A binder for this site, on a bacterial lipocalin-like domain-containing protein, faces a mixed chemical problem. It must cover aromatic and aliphatic side chains while accommodating nearby aspartates and lysines, whose charges are costly to bury without a partner.

Target sequence: MKLVILVCLLLYSCAKKENTIINPLHGSWLMKEIHYIYPDSTYSQPQAFTGRFLFTKNHYSIMYNPWTNERIPFQILSKPSDAEILASFKTIVFNSGSYLQSDSTITSTADIAKVPGFEGGKQFYRYKITGDQLDITMFDETYPDGKKPDWYGKLNVRFVLQREELLAEGN

Starting antibody Fv: VH: QVQLVQSGAEVKKPGSSVKVSCKASGGSSGSVIISWVRQAPGQGLEWMGRIDPDTGTANYAQKFQGRVTITADKSTSTAYMELSSLRSEDTAVYYCAREEFDPYYFVPMMAYWGQGTLVTVSS VL: DIQMTQSPSSVSASVGDRVTITCRASQGIFSYLAWYQQTPGKAPKLLIYAASTLQSGVPSRFSGSGSGTDFTLTISSLQPEDFATYYCQQTYSSEITFGPGTKVDIK

Computed backbone of the complex, before any changes:
Amino acid sequence: MKLVILVCLLLYSCAKKENTIINPLHGSWLMKEIHYIYPDSTYSQPQAFTGRFLFTKNHYSIMYNPWTNERIPFQILSKPSDAEILASFKTIVFNSGSYLQSDSTITSTADIAKVPGFEGGKQFYRYKITGDQLDITMFDETYPDGKKPDWYGKLNVRFVLQREELLAEGN
Amino acid sequence: QVQLVQSGAEVKKPGSSVKVSCKASGGSSGSVIISWVRQAPGQGLEWMGRIDPDTGTANYAQKFQGRVTITADKSTSTAYMELSSLRSEDTAVYYCAREEFDPYYFVPMMAYWGQGTLVTVSS
Amino acid sequence: DIQMTQSPSSVSASVGDRVTITCRASQGIFSYLAWYQQTPGKAPKLLIYAASTLQSGVPSRFSGSGSGTDFTLTISSLQPEDFATYYCQQTYSSEITFGPGTKVDIK
Repeated sequence: MKLVILVCLLLYSCAKKENTIINPLHGSWLMKEIHYIYPDSTYSQPQAFTGRFLFTKNHYSIMYNPWTNERIPFQILSKPSDAEILASFKTIVFNSGSYLQSDSTITSTADIAKVPGFEGGKQFYRYKITGDQLDITMFDETYPDGKKPDWYGKLNVRFVLQREELLAEGN
Repeated sequence: QVQLVQSGAEVKKPGSSVKVSCKASGGSSGSVIISWVRQAPGQGLEWMGRIDPDTGTANYAQKFQGRVTITADKSTSTAYMELSSLRSEDTAVYYCAREEFDPYYFVPMMAYWGQGTLVTVSS
Repeated sequence: DIQMTQSPSSVSASVGDRVTITCRASQGIFSYLAWYQQTPGKAPKLLIYAASTLQSGVPSRFSGSGSGTDFTLTISSLQPEDFATYYCQQTYSSEITFGPGTKVDIK
């Protein structure tokens, strides 16, 4: 019993230092492509602007620019006009919270989101990791009250991401 | 800036075919869905179909199924609409439109339009 | 096939008037509704999409509302360049359909 415990602790320590060996999803993923997939059409951004998905042991954070255009900077960063604020709201997608993972699926639950009222909402993904590439597709979403968005059943959103090199230290 | 430039006006006889081109320039490097819409004199807008140039997949309105063929040449950024077995009631202005996509609302819209191509079908 | 209707078919108005145009879908389309403006001899121009979202470069006097089956386009203070025909369009189904149009004429 003591020898088995010691061996398990040694294996755990080694696996923890090699985070990608334990769970290859963990770490930071840089956005490369976004594809909005309808049954008979696809709208693609094959060179996505800045975006990042982060996965820790128990938590996730998703942030990205969903548009094909760069974000327009505020004229004065600390003092935007109301018009600048309104125009910028749709230029970043953000939510963060906890997630459950299987071999091929992720279910996220948001505890903070850019959209007021989405906290407690869930997003459902299929994913596949091939080396340093994460292919992850959102196919379902539920609002905190259990209702579905208007696009449900009509749209899948596929993301292609690249493992960020800073993850060599298991971040 | 996105621009759509269409081929010039055509006069056709009943029973023949017409092929209208639509050359796109400018805009993002993302997928460029092209729709075709016609408008008969004094009438409203009528959607004919669309094409995804990346896959070559086209979808047609039921009314035009079997008579319309929509194609694209990705290397020249040009879409084509061919309408066969022309009748006098096919006299119309034919527009191409480039779809844009709002990824916040997840909706497409016909954001940019060509100048239109008048096709006259007369004996 | 989703049929779109518009009301009125035409309206006579003066510069400065508030104009309201309605559009109805034959079945629920959520907010998959767009509005286009067409002046004679020109291609249509996108004004509003997603029922209420103003296209870039479109003046704020244009607004849209509604969801489901009933939709409204409002011009709060008509300008000389607004005399045109207005079309609604649904993109909910794969077969896209337009409304028959509403002509806004100078009074």

Every structure and binding outcome here is computed rather than measured. Binder residues are marked HC (heavy chain) or LC (light chain), and unmarked residues belong to the target. Numbering is sequential along each chain. Each round mutates the parent, the best design so far.

Round 1. What follows from HC D102A in CDR-H3 and LC S31Y in CDR-L1?

Result: Binding is predicted to weaken greatly. In the parent, HC Asp102 rests against Trp67 and forms a salt bridge with Lys90, while LC Ser31 grazes Asp150. The variant cannot be placed reliably, so lost charge and added bulk both remain possible causes.

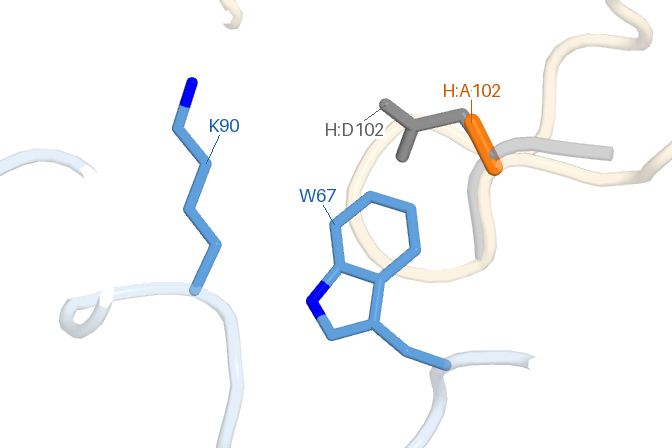
HC D102A beside Trp67 and Lys90, with the old side chain gray, the new one orange and target residues blue. Each close-up shows one of several predicted models, with close polar atoms joined by dashes; the text counts only contacts that most of the models share.

Round 2. How does HC S31T/M109F fare with LC Y92E?

Result: The modelled interface deteriorates. HC Thr31 keeps its backbone pairing with Ser44 and adds a hydrogen bond, while HC position 109 still makes no steady contact. LC Glu92 trades packing and a backbone hydrogen bond with Lys154 for a salt bridge, and the bridge from HC Asp102 to Lys90 disappears. The new charge pair may not repay those losses.

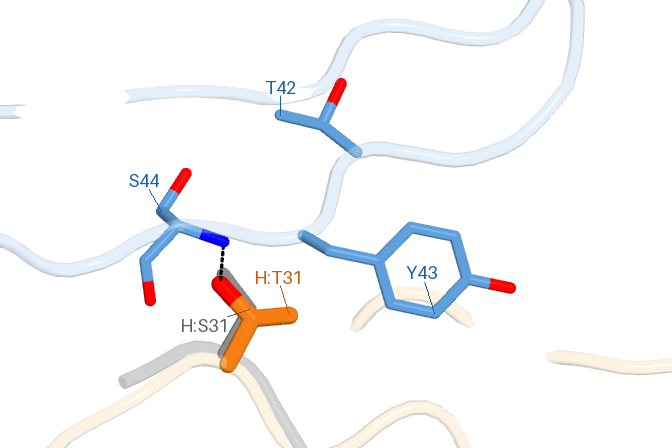
HC S31T with Thr42, Tyr43 and Ser44.

Round 3. What does HC S28Q/P103Y/P108Y do?

Result: Predicted binding falls sharply, and no dependable pose emerges. The parent's HC Ser28 meets Thr68, HC Pro103 nestles against Tyr36, Pro66 and Trp67, and HC Pro108 lies against Tyr43. Replacing both prolines with tyrosines may loosen CDR-H3 and crowd these surfaces.

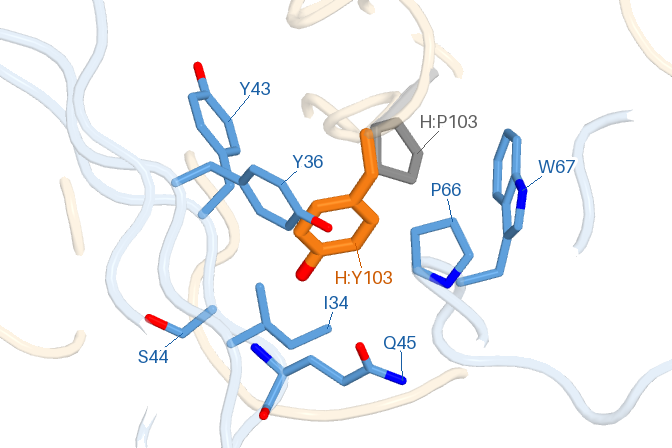
HC P103Y laid onto the parent's pose, near Tyr36, Pro66 and Trp67.

Round 4. What happens with smaller side chains, HC D52S in CDR-H2 and LC F30A in CDR-L1?

Result: The modelled interface improves, and this variant becomes the parent. HC Ser52 brushes Ser41 as well as Thr42, and LC Ala30 still contacts Asp150 without a ring. Elsewhere, LC Tyr32 gains packing against Lys154 and LC Ser94 a hydrogen bond to Asp40, although HC Ser31 leaves Tyr43. Trimming may let neighbouring residues settle better.

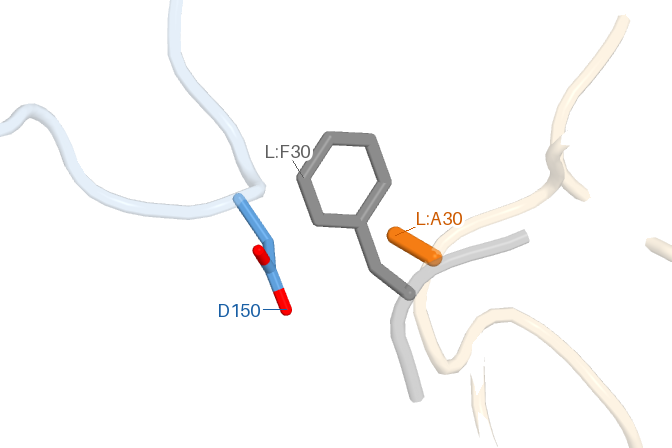
LC F30A next to Asp150.

Round 5. How does the light chain respond to LC Y32E/Y92L/S94A?

Result: A large loss of binding is predicted, with no trustworthy pose. The mutations remove both rings lying against Lys154 and the hydroxyl that bonds to Asp40. LC Glu32 might also be repelled by Asp150.

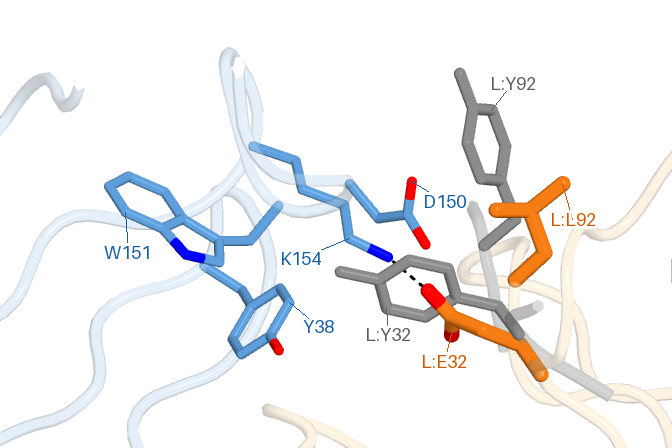
LC Y32E/Y92L with Tyr38, Asp150, Trp151 and Lys154.

Round 6. What comes of HC G30F/Y104P, in CDR-H1 and CDR-H3?

Result: The modelled interface deteriorates severely. Where glycine only skimmed Pro46, HC Phe30 reaches Ser44, Gln45 and Thr68. HC Pro104 keeps Lys90 but loses Phe89, and, among other shifts, HC Phe101 loses Tyr38. The missing ring or proline's backbone restriction may outweigh the added contacts.

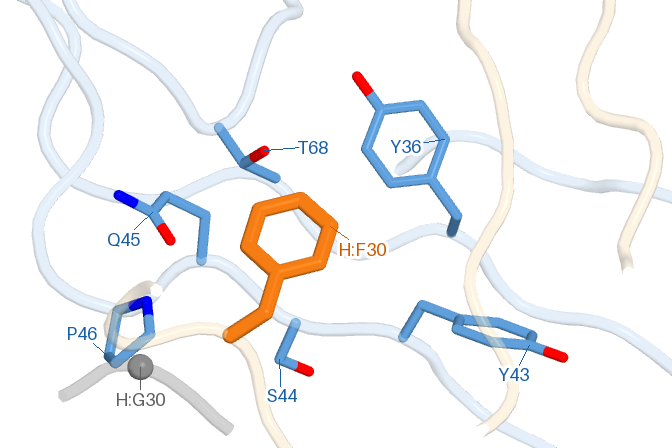
HC G30F near Ser44, Gln45, Pro46 and Thr68.

Round 7. What if rings replace rings, through HC Y104F and LC Y92H?

Result: Predicted binding is essentially unchanged, so the parent stays. HC Phe104 retains Phe89 and Lys90, suggesting that the hydroxyl is dispensable. LC His92 preserves the packing and backbone hydrogen bond with Lys154 and adds another bond to it, while HC Arg50 loses its hydrogen bond to Tyr43.

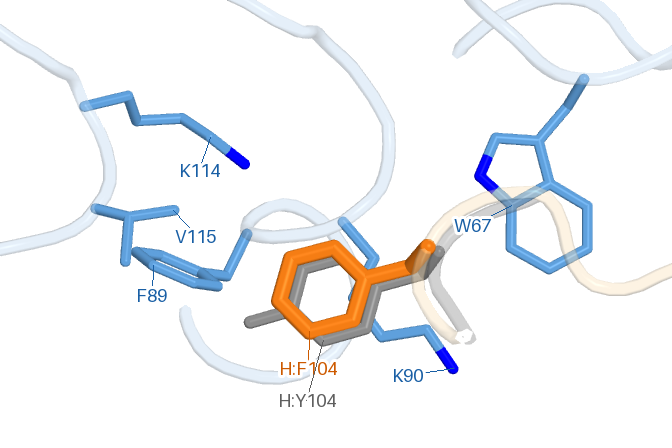
HC Y104F beside Trp67, Phe89 and Lys90.

Round 8. What is the effect of HC P53I in CDR-H2 with LC I96W in CDR-L3?

Result: The pair is predicted to strengthen binding and is carried forward. Neither original residue contacts the target steadily, and of the replacements only LC Trp96 reaches it, grazing Tyr43. HC Ser31 gains a hydrogen bond to the Ser44 backbone, while HC Arg50 loses its bond to Tyr43. These contacts do not readily explain the gain.

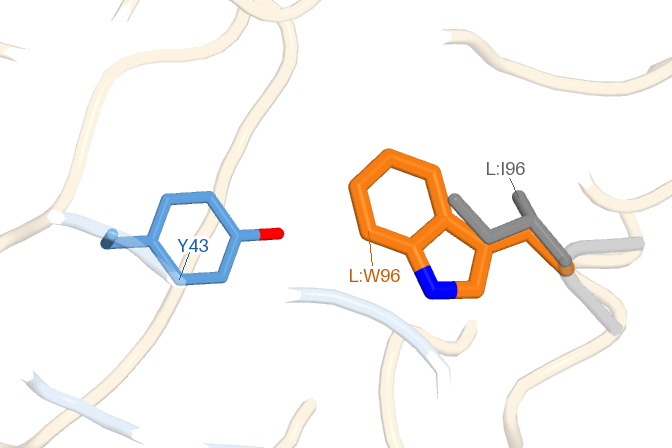
LC I96W near Tyr43.

Round 9. Where does HC S31V/P108F lead?

Result: Binding is expected to be much weaker. HC Val31 contacts Tyr43 but gives up serine's hydrogen bonds with Ser44. HC Phe108 lies against Tyr38 instead of Tyr43, and HC Glu99 loses its hydrogen bond to Tyr43. The larger side chains appear to disturb the fit along this target strand.

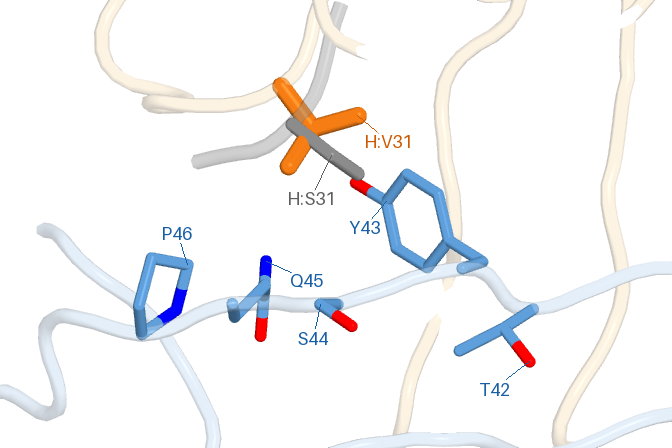
HC S31V alongside the target stretch from Thr42 to Pro46.

Round 10. How does HC S29F/T55S/F106H, spanning the heavy-chain CDRs, compare?

Result: The modelled interface holds steady, and the parent is retained. HC Phe29 shifts a glancing contact from Pro46 and Gln47 to Thr68, and HC position 55 stays unengaged. HC His106 loses Met138 and Val157 but keeps Tyr36, Trp151, Leu155 and the backbone hydrogen bond to Tyr38, which may be sufficient.

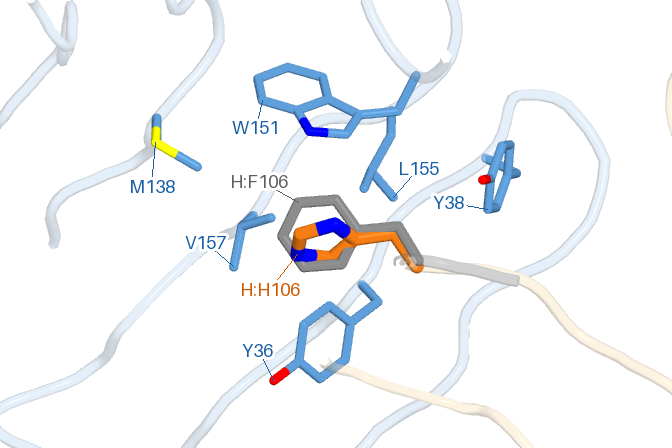
HC F106H among Tyr36, Tyr38, Met138, Trp151, Leu155 and Val157.

Round 11. What do branched aliphatic side chains, HC P103I/Y104L, do in CDR-H3?

Result: They are predicted to weaken binding substantially. HC Ile103 keeps proline's partners, whereas HC Leu104 holds Lys90 but loses Phe89. As in round 6, this suggests a need for an aromatic ring against Phe89, although losing proline's rigidity could also contribute.

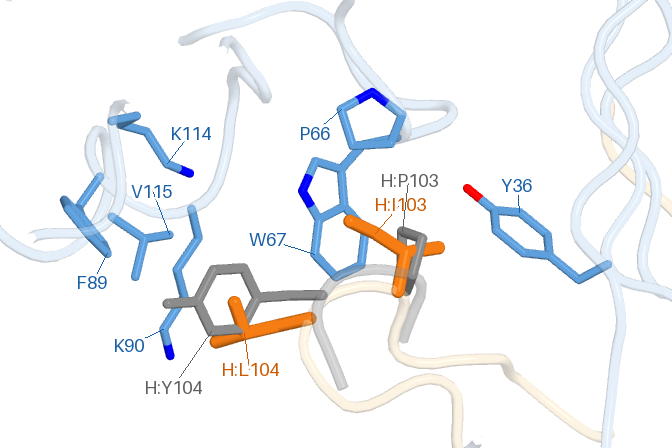
HC P103I/Y104L with Tyr36, Pro66, Trp67, Phe89 and Lys90.

Round 12. What about LC Y32F/Y92Q?

Result: Predicted binding hardly moves, leaving the parent in place. LC Phe32 still lies against Asp150 and Lys154. LC Gln92, like histidine earlier, keeps the packing and backbone bond with Lys154 and adds a hydrogen bond, so that position seems not to require a ring.

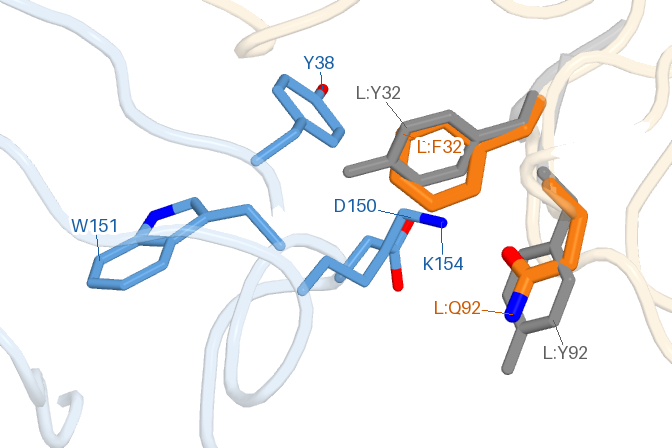
LC Y32F/Y92Q near Asp150 and Lys154.

Round 13. How do HC F106L and LC S94K perform together?

Result: The modelled interface is about as good as before, and neither mutation is kept. HC Leu106 retains the same contacts as histidine, again without Met138 and Val157. LC Lys94 stays against Asp40 but loses serine's hydrogen bond, forming no salt bridge despite its complementary charge.

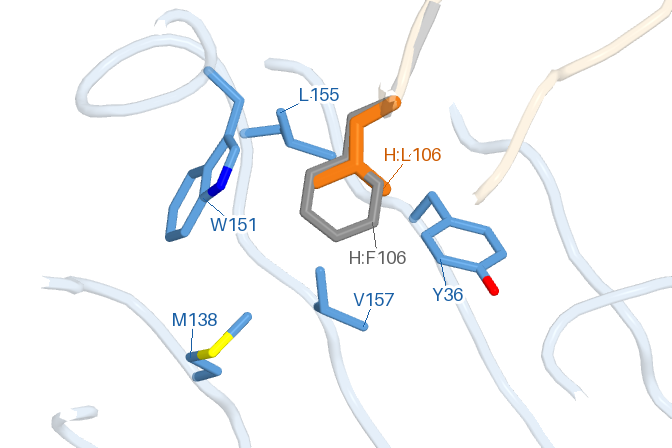
HC F106L among Tyr36, Met138, Trp151, Leu155 and Val157.

Round 14. What happens when that leucine accompanies CDR-H1 mutations, as HC S29K/I33V/F106L?

Result: Binding is predicted to strengthen, making this the parent. HC Lys29 lightly touches Pro46 and Thr68, HC Val33 keeps isoleucine's contact with Tyr43, and HC Leu106 behaves as before. LC Tyr32 gains packing and a hydrogen bond with Tyr38. That may underlie the gain, but no single mutation can be credited.

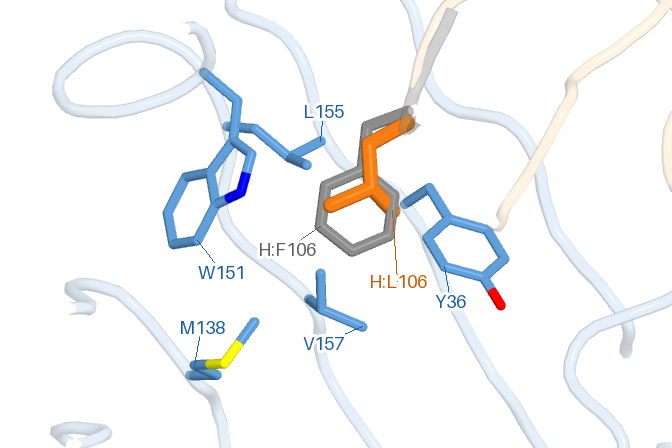
HC F106L in this combination, with Tyr36, Trp151 and Leu155.

Round 15. What does HC D102I/V107Y bring to CDR-H3?

Result: The modelled interface deteriorates markedly. HC Ile102 still meets Trp67, and HC Tyr107 exchanges valine's faint contact with Tyr38 for packing and a hydrogen bond with Asp150. This parent already lacks the Lys90 salt bridge, so the contacts leave the decline unexplained.

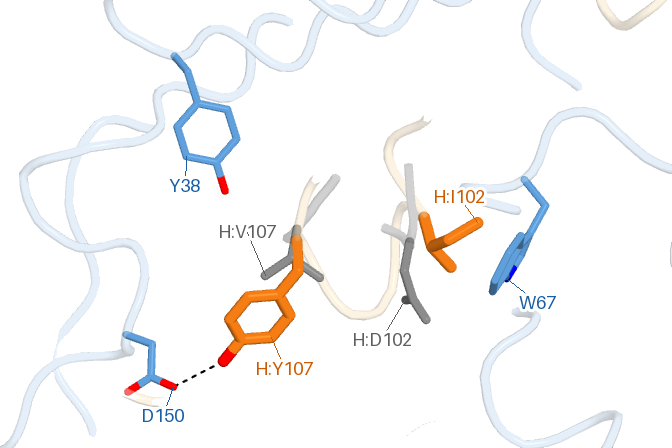
HC D102I/V107Y with Tyr38, Trp67 and Asp150.

The best design is that of round 14, carrying HC S29K/I33V/D52S/P53I/F106L and LC F30A/I96W. Its interface is confidently modelled, and it is predicted to bind far better than the start.

Final sequence: VH: QVQLVQSGAEVKKPGSSVKVSCKASGGSKGSVVISWVRQAPGQGLEWMGRISIDTGTANYAQKFQGRVTITADKSTSTAYMELSSLRSEDTAVYYCAREEFDPYYLVPMMAYWGQGTLVTVSS VL: DIQMTQSPSSVSASVGDRVTITCRASQGIASYLAWYQQTPGKAPKLLIYAASTLQSGVPSRFSGSGSGTDFTLTISSLQPEDFATYYCQQTYSSEWTFGPGTKVDIK

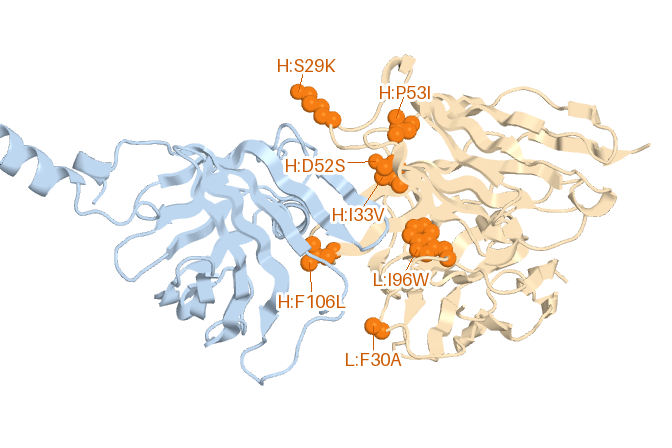
The final complex, with the target pale blue, the binder pale orange and side chains that differ from the start as orange spheres.

The predictions favor an interface centred on CDR-H3: HC Phe101 against Tyr36, Tyr38 and Tyr43, compact prolines at HC 103 and 108, and an aromatic ring at HC 104 for Phe89, with HC Tyr105 beside Lys90. HC 106 accepts phenylalanine, histidine or leucine, each preserving the backbone bond to Tyr38.

Around this core, they favor a small hydroxyl-bearing residue at HC 31 pairing with Ser44, HC Glu99 bonding to Tyr43, and a ring at LC 32 against Asp150 and Lys154. Tyrosine, histidine or glutamine serves at LC 92, and alanine suffices at LC 30.

Because the mutations come in groups, the cautions are inferences. The models argue against replacing HC Asp102 with a nonpolar residue, enlarging the CDR-H3 prolines, removing the ring at HC 104, or introducing glutamate at LC 32 or 92 merely because Lys154 is near.